Kyrpidia cupin domain: nanobody interface notes

A single glutamate on a strand gave this site its character: an acidic, hydrogen-bonding spot on a surface that otherwise offered mostly nonpolar side chains, glycines and a few arginines. The target was a cupin domain-containing protein from Kyrpidia, and the binder was a nanobody. The structures and the binding outcomes in these notes were all computed, never measured, and any of them could be wrong.

Target sequence: MEHHRFQMAEELTRRVAQGGPARVIQLSLPAGRVLDKHRVDAHLLAFVLRGRVVFEAFEPGGGPLTLGPAEMIAVGPGVPHRVESLEDAVLALVLVPPRVGEK
Starting nanobody: QVQLQESGGGLVQAGGSLRLSCTASGRSISTYIMGWFRQAPGKDREFVAAISFTGGPLDNAGSVKGRFTISRDNAKNTVYLQMNSLKPEDTAVYYCAALRSGYVSSESSYKYWGQGTQVTVSS

Co-folded model of the target and the binder:
């Protein structure tokens, strides 16, 4: 069993754990920080643990949408997305690689 | 509480420009996403544009894309809507609003609303 605590950090991203193919990353955003449009080659599950952000996935129905604690979003592989913190925020990101031959 | 007051509406000829202002009182808007909506006679109120608290535009309606620009001046507690290349179809009451939570283009996401300012575009 692994126990991890999410806590605001100076570094933007911190690798927290790996469970099989899934990676768990902490994202720490000071108020007003923008992570500009980018994409990852993985399923992205993003959970807001503290603070508030506005999240946009660049696909139909992808926002922009505000997210606060206990809220999450899921974005498919290769879908561009952007996030901006509305206050100091901590997110848990779970990145799951696509299965071989998926898409 | 945030109280919002729009100004700058009026009558303008097609192809013309107007700049709307929305000044807040009671509380600073520096931590709010701000939006503009409009309501034409006999129609539902529709989203026009929104701006993040850091000043980057977040979204705009397709019908105004490239013609309207949203901006903010947090020191003056004010949000602006620069409207260029105005068309008769832009005739509406324009409302400023402050977002609470939810989808940025959704009216139901906004908690505080101004009284509105009339914009009339003549042909």
């Amino acid at each position: 069993m692994e126990h991890h605590r999410f806590q605001m950090a100076e570094e933007l991203t911190r690798r927290v754990a790996q469970g099989g193919p899934a990676r768990v990353i902490q994202l720490s955003l000071p108020a007003g920080r923008v992570l500009d449009k980018h994409r990852v080659d993985a399923h992205l599950l993003a959970f807001v643990l503290r603070g508030r952000v506005v999240f946009e996935a660049f696909e139909p129905g992808g926002g922009p949408l505000t997210l606060g604690p206990a809220e999450m979003i899921a974005v498919g592989p290769g879908v561009p997305h952007r996030v901006e913190s509305l206050e100091d925020a901590v997110l848990a990101l779970v990145l799951v690689p696509p299965r071989v031959g998926e898409k | 509480q945030v109280q919002l007051q729009e100004s700058g509406g009026g009558l303008v000829q097609a192809g013309g420009s107007l700049r709307l202002s929305c000044t807040a009182s009671g509380r600073s808007i520096s931590t709010y996403i701000m939006g503009w909506f409009r309501q034409a006679p006999g129609k539902d109120r529709e989203f026009v544009a929104a701006i993040s608290f850091t000043g980057g535009p977040l979204d705009n309606a397709g019908s105004v894309k490239g013609r309207f620009t949203i901006s903010r001046d947090n020191a003056k507690n004010t949000v602006y809507l620069q409207m260029n290349s105005l068309k008769p179809e832009d005739t509406a009451v324009y409302y400023c609003a402050a977002l609470r939570s939810g989808y940025v283009s959704s009216e139901s996401s906004y908690k505080y609303w101004g009284q509105g300012t009339q914009v009339t575009v003549s042909s």

The glutamate is the target's E84. In the starting model, the binder's S52 and T54, both in CDR2, hydrogen-bonded to it. Nearby, F53 lay against the target's G32, S85 and L86, while I33 in CDR1 covered V54 and L86. D59 sat against P64. CDR3 ran along another stretch of the target: L99 rested on T66, R100 bonded through its backbone to R52, G102 bonded through its backbone to T66, Y103 covered G63 and L65, and V104 met P64 with both backbone and side chain. Each step below was compared with the baseline, meaning the best design so far.

Step 1. The replacement was T54→S in CDR2. T54 had touched the target's G32 and E84 and hydrogen-bonded to E84. Here's what T54→S was predicted to do to this binder: it left affinity about the same, and the baseline stayed as it was. S54 still bonded to E84, through its side chain and also its backbone, but lost the contact with G32. Serine keeps threonine's hydroxyl and drops only a methyl group, which probably explains the small effect.

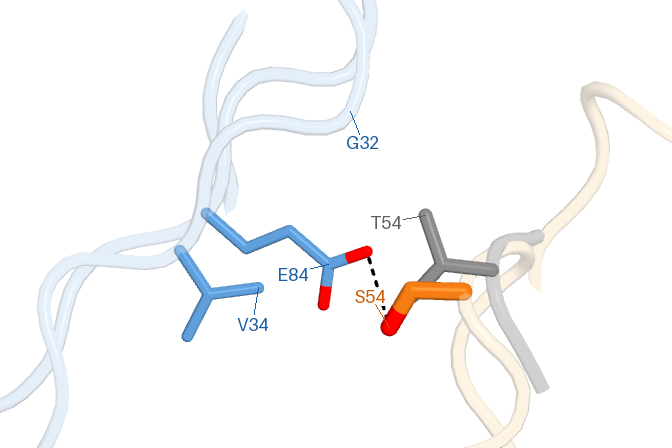
T54→S beside the target's G32, V34 and E84, with the old side chain in gray, the new one in orange and the target in blue. The close-ups each come from a single predicted structure, whose polar contacts are dashed; only those that persist from model to model count as bonds in the text.

Step 2. The replacement was L58→P, also in CDR2. L58 had made only light contact with the target's V54, E56, P64, R82 and E84. For the mutant L58→P, predicted target binding was greatly diminished, and the baseline was kept. The model gave no trustworthy placement for P58, so its contacts can't be read. Proline is smaller than leucine and stiffens the backbone, and either change may have upset this loop.

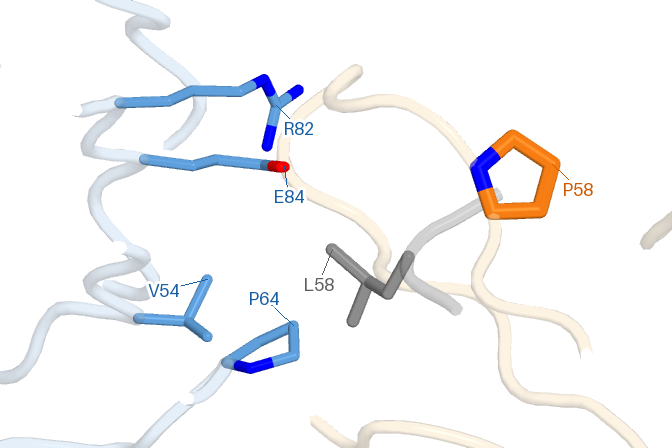
L58→P, laid onto the earlier design's pose, near the target's V54, P64, R82 and E84.

Step 3. The replacement was F53→S, swapping a large aromatic for a small polar residue. F53 had lain against the target's G32, S85 and L86. Against the target, F53→S made for a better binder by prediction, and it became the new baseline. S53 merely grazed L86, so the contacts don't explain the gain. One possibility is that the bulky ring cost more at this spot than its contacts returned.

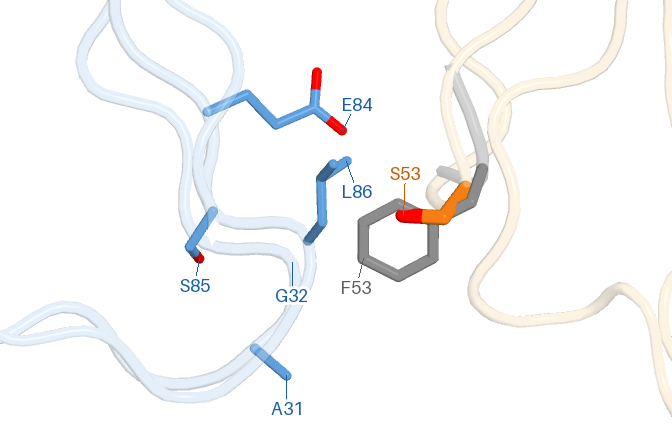
F53→S near the target's A31, G32, E84, S85 and L86.

Step 4. The replacement was L99→I in CDR3, a change of shape with almost no change in character. L99 now had only a slight contact with the target's T66. Here's what L99→I was expected to do to this binder: it lowered affinity, so the baseline stood. I99 had the same slight contact with T66, and nothing in the contacts accounts for the loss.

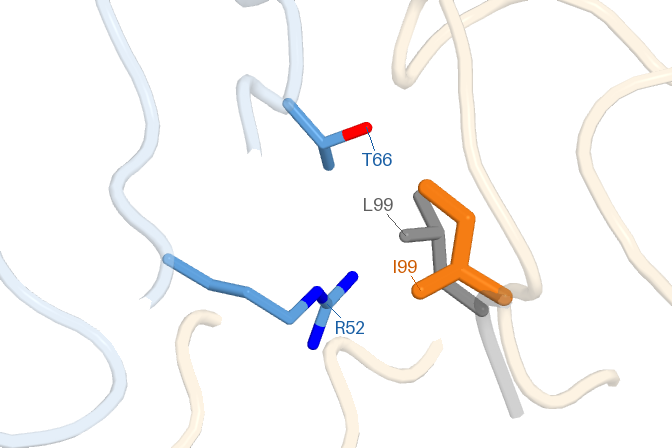
L99→I near the target's R52 and T66.

Step 5. The replacement was Y103→H in CDR3. Y103 had covered the target's G63 and L65. For the mutant Y103→H, predicted target binding was diminished, and the baseline was retained. H103 held on to L65 but lost G63, while the binder's T54 picked up a contact with E84 that didn't make up for it. Histidine's ring is smaller and more polar than tyrosine's, so it was probably a poorer cover for this surface.

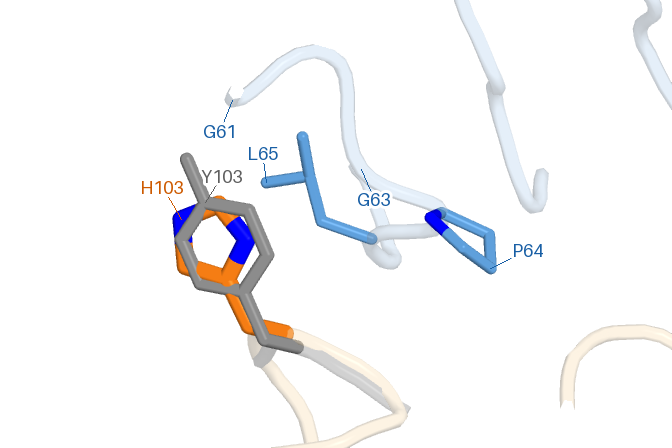
Y103→H near the target's G61, G63, P64 and L65.

Step 6. The replacements were R100→Y + Y103→M. R100 had bonded to the target's R52 through its backbone, and Y103 had covered G63 and L65. Against the target, the pair made for a much worse binder by prediction, and the baseline didn't move. Neither new residue could be placed reliably. Methionine lacks tyrosine's aromatic ring, which may have mattered, but the step can't divide the loss between the two positions.

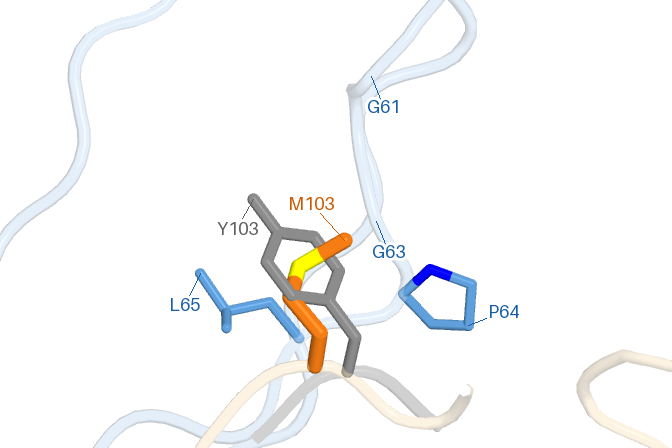
Y103→M, from the paired replacement, near the target's G61, G63, P64 and L65.

Step 7. The replacement was G102→M in CDR3. G102 had no side chain to offer; its backbone hydrogen-bonded to the target's T66, including a bond to T66's own backbone. Here's what G102→M was predicted to do to this binder: it lowered affinity sharply, and the baseline was left alone. No dependable pose came out for M102. The likely reason is size, since a long side chain was added where backbone met backbone.

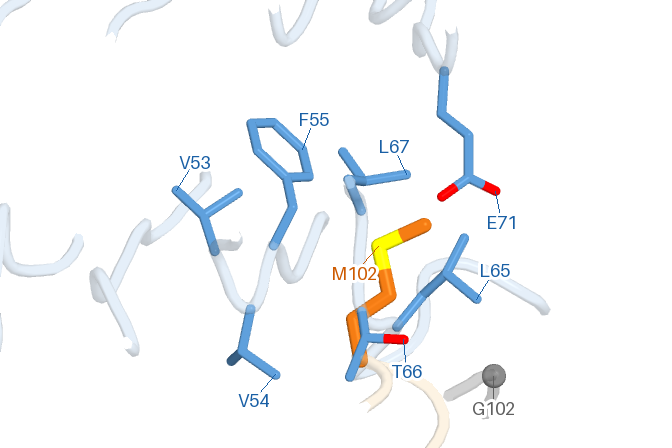
G102→M, laid onto the earlier design's pose, near the target's V53, V54, F55, L65, T66, L67 and E71.

Step 8. The replacements were I33→N + L99→R. I33, in CDR1, had rested on the target's L86, and L99 had lightly touched T66. For this double mutant, predicted target binding was severely diminished, and the baseline held. The model was unsure where N33 and R99 would go. Both changes put polar or charged groups in place of greasy ones, a plausible cause, though their shares can't be separated.

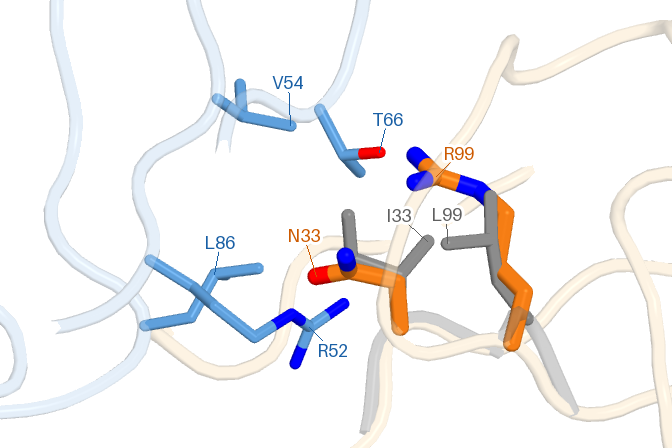
I33→N + L99→R, laid onto the earlier design's pose, near the target's R52, V54, T66 and L86.

Step 9. The replacement was G102→V, a compact, branched side chain in place of none. G102 had the same backbone bonds to the target's T66 as before. Against the target, G102→V made for a far worse binder by prediction, and the baseline was unchanged. V102 had no reliable placement. Even a modest side chain was probably too much here.

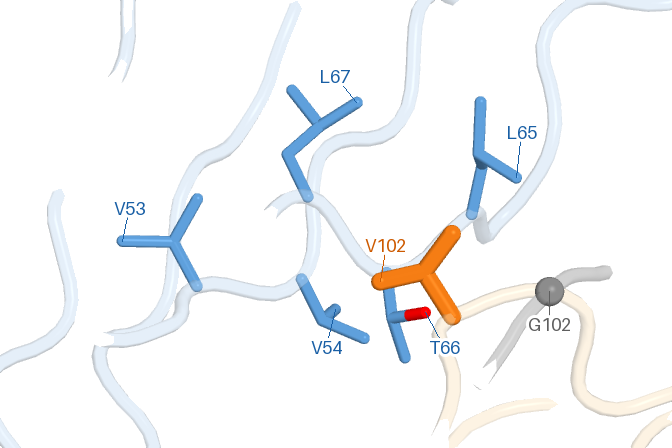
G102→V, laid onto the earlier design's pose, near the target's V53, V54, L65, T66 and L67.

Step 10. The replacement was T54→I in CDR2. T54 had rested on the target's G32 and hydrogen-bonded to E84. Here's what T54→I was expected to do to this binder: it lowered affinity by a wide margin, and the baseline remained. I54's position was too uncertain to interpret. Isoleucine has no hydroxyl, so it couldn't have kept the side-chain bond to E84, and it would have set a nonpolar group by an acid.

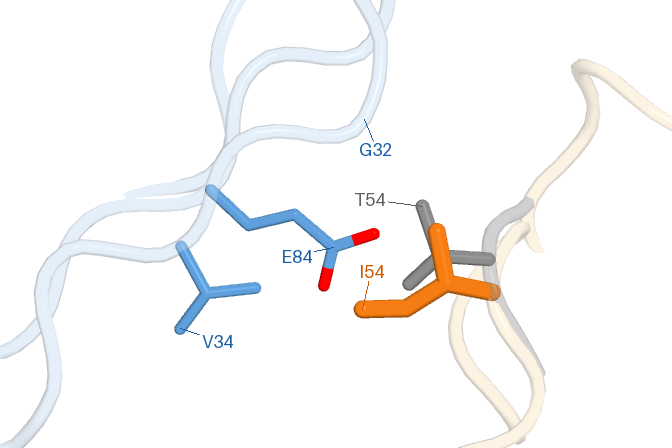
T54→I near the target's G32, V34 and E84.

Step 11. The replacement was G102→R, giving this glycine position a long, positively charged side chain. G102 had again bonded to the target's T66 through its backbone. For the mutant G102→R, predicted target binding was strongly diminished, and the baseline was kept. R102 couldn't be placed with confidence. Bulk beside the backbone bonds is again the simplest explanation.

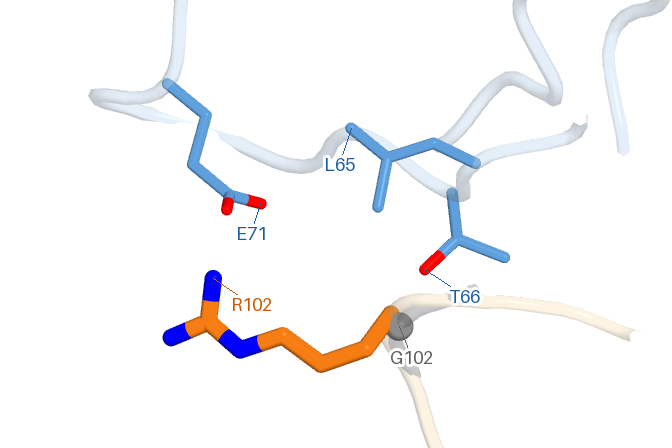
G102→R, laid onto the earlier design's pose, near the target's L65, T66 and E71.

Step 12. The replacement was S52→N in CDR2, one polar residue for another. S52 had hydrogen-bonded to the target's E84. Against the target, S52→N made for a much worse binder by prediction, and the baseline stayed in place. The model offered no clear pose for N52. Asparagine can also hydrogen-bond, so its larger size is the likelier problem.

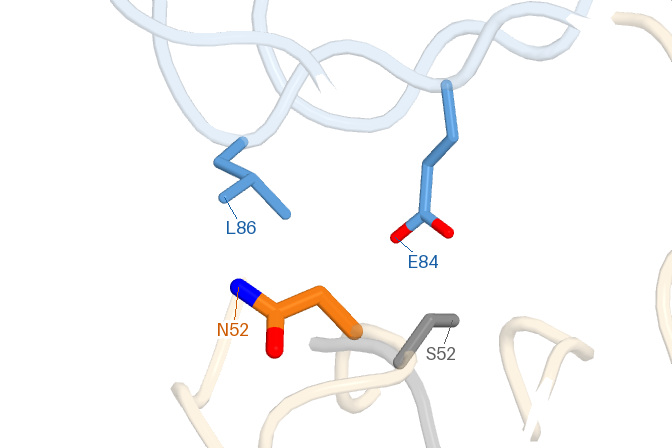
S52→N near the target's E84 and L86.

Step 13. The replacements were I33→V + S53→E. I33 had rested on the target's L86, which S53 had only brushed. Here's what the pair was predicted to do to this binder: it lowered affinity heavily, and the baseline survived. Neither V33 nor E53 had a trustworthy position. E53 would have brought a negative charge close to the target's own E84, a likely source of repulsion, but I33→V may have contributed too.

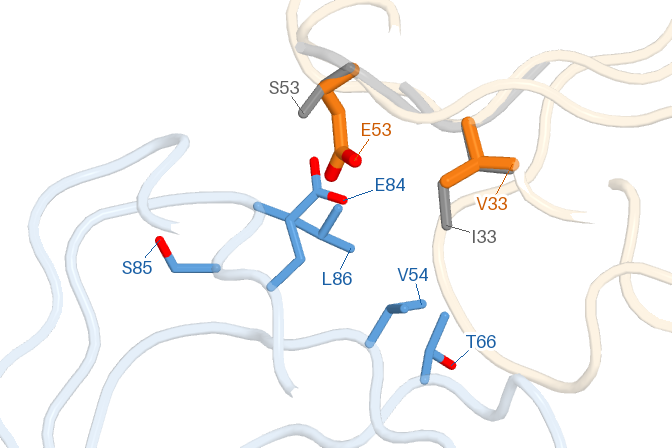
I33→V + S53→E, laid onto the earlier design's pose, near the target's V54, T66, E84, S85 and L86.

Step 14. The replacement was T31→S in CDR1. T31 had no lasting contact with the target. For the mutant T31→S, predicted target binding was preserved, near enough, and the baseline wasn't replaced. S31 did no more than skim R52. A small change at a position with so little contact would be expected to matter little.

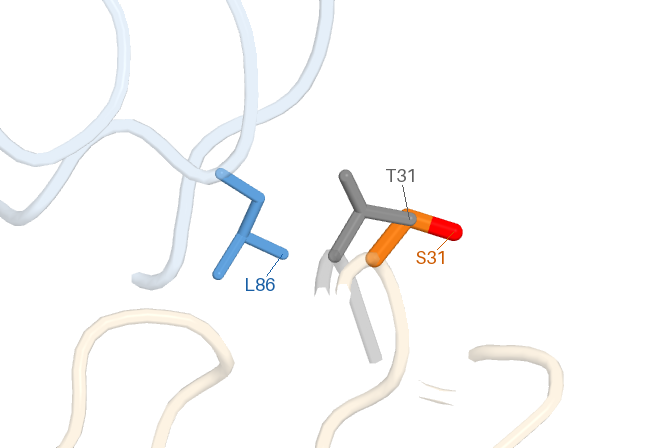
T31→S, with the target's L86 drawn.

Step 15. The replacements were G56→Y + K111→R, in CDR2 and CDR3. Neither G56 nor K111 had a lasting contact with the target. Against the target, the pair made for a better binder by prediction, and it became the new baseline. Y56 now lay against R82, and T54 gained a contact with E84, while R111 still touched nothing steadily. An aromatic ring beside a positively charged arginine is a favorable pairing, so Y56 is the likelier source of the gain, though the step didn't test it alone.

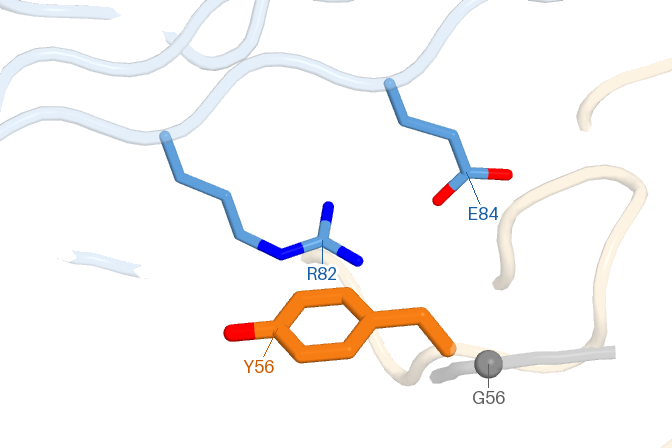
G56→Y near the target's R82 and E84.

Step 16. The replacement was S53→P, at the CDR2 position that had started as phenylalanine. S53 had lightly touched the target's E84 and L86. Here's what S53→P was expected to do to this binder: it raised affinity, and the design was carried forward as the baseline. P53 settled against L86. Proline is compact and nonpolar, which probably suited a leucine neighbor better than serine's hydroxyl did.

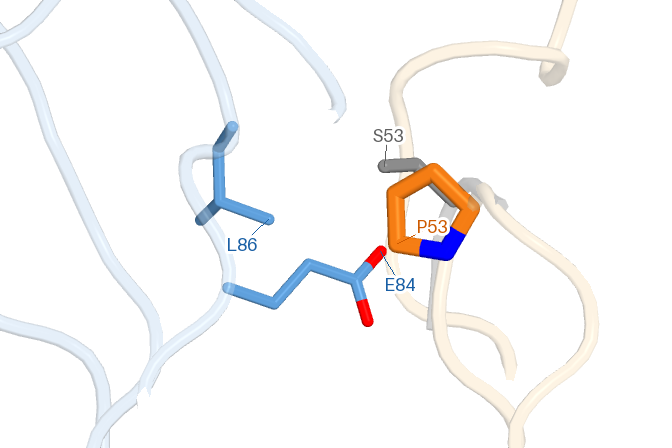
S53→P near the target's E84 and L86.

Step 17. The replacements were T54→S + Y56→K. T54 had touched the target's G32 and E84 and bonded to E84 through both side chain and backbone, and Y56 had lain against R82. For this double mutant, predicted target binding was diminished, and the baseline stayed. S54 kept both bonds to E84. K56 formed a salt bridge with the target's D36 and still touched R82, but it put two positive charges close together, and the binder's L58 lost its contacts with V54 and P64. That like charge may explain the loss, though the two replacements weren't separated.

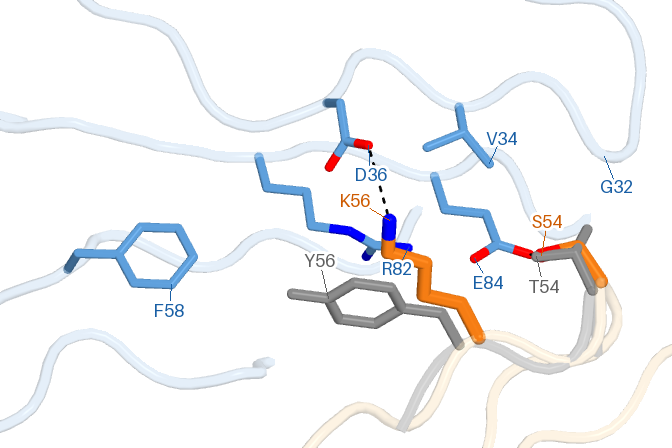
T54→S + Y56→K near the target's G32, V34, D36, F58, R82 and E84.

Step 18. The replacements were L99→Y + G102→S in CDR3. L99 had lightly touched the target's T66, and G102 had bonded to T66 through its backbone. Against the target, the pair made for a far worse binder by prediction, and the baseline was not displaced. Neither Y99 nor S102 was placed reliably. Both added bulk close to T66, a possible cause, but the blame can't be assigned to one of them.

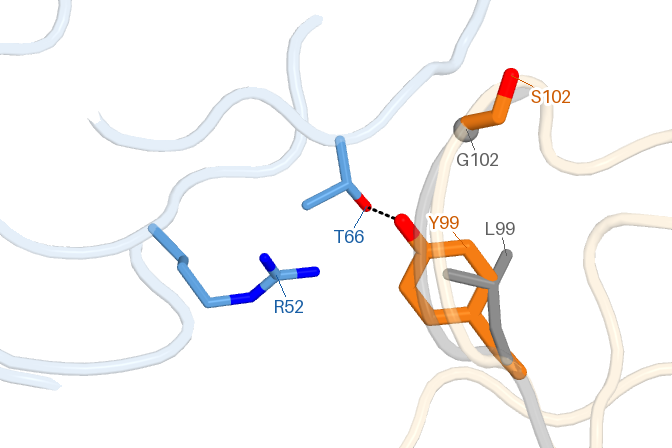
L99→Y + G102→S near the target's R52 and T66.

The best design overall was therefore the one from step 16. It differed from the starting nanobody by F53→P, G56→Y and K111→R, and was predicted to bind far better.

Final nanobody: QVQLQESGGGLVQAGGSLRLSCTASGRSISTYIMGWFRQAPGKDREFVAAISPTGYPLDNAGSVKGRFTISRDNAKNTVYLQMNSLKPEDTAVYYCAALRSGYVSSESSYRYWGQGTQVTVSS

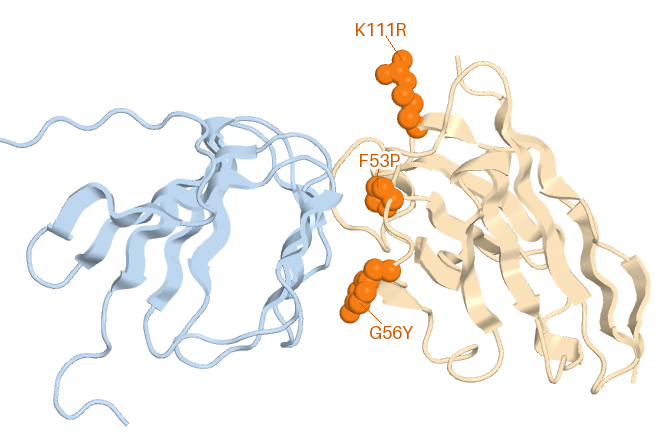
The whole final complex, with the target in pale blue, the binder in pale orange and the changed side chains as orange spheres.

What this target wants from a binder, as far as the predictions go, begins at E84. They favor small hydroxyl side chains there: serine at 52, where asparagine did much worse, and threonine or serine at 54, where isoleucine failed badly. Between them, position 53 favored a compact residue against L86, with proline ahead of serine and serine ahead of phenylalanine. Glutamate is best avoided there, although it was tried only alongside I33→V.

Near R82, the predictions favor an aromatic side chain at 56 over a positively charged one, with the caution that both tyrosine and lysine arrived with a second replacement. Leucine at 58 is worth keeping, and proline there is not advised.

In CDR3, glycine at 102 was the firmest requirement. Methionine, valine and arginine each did far worse on their own, and serine did so in a pair, so the backbone bonds to T66 seem to need a position free of side chain. Tyrosine at 103 suited G63 and L65 better than histidine, and methionine fared badly in a pair. Leucine at 99 beat isoleucine for no visible reason.

Some positions remain less certain. I33 covered V54 and L86 in the final model, but was changed only in pairs, as was R100. D59 and V104 both touched P64 and were never varied. The predictions favor leaving all four alone until each is tested singly.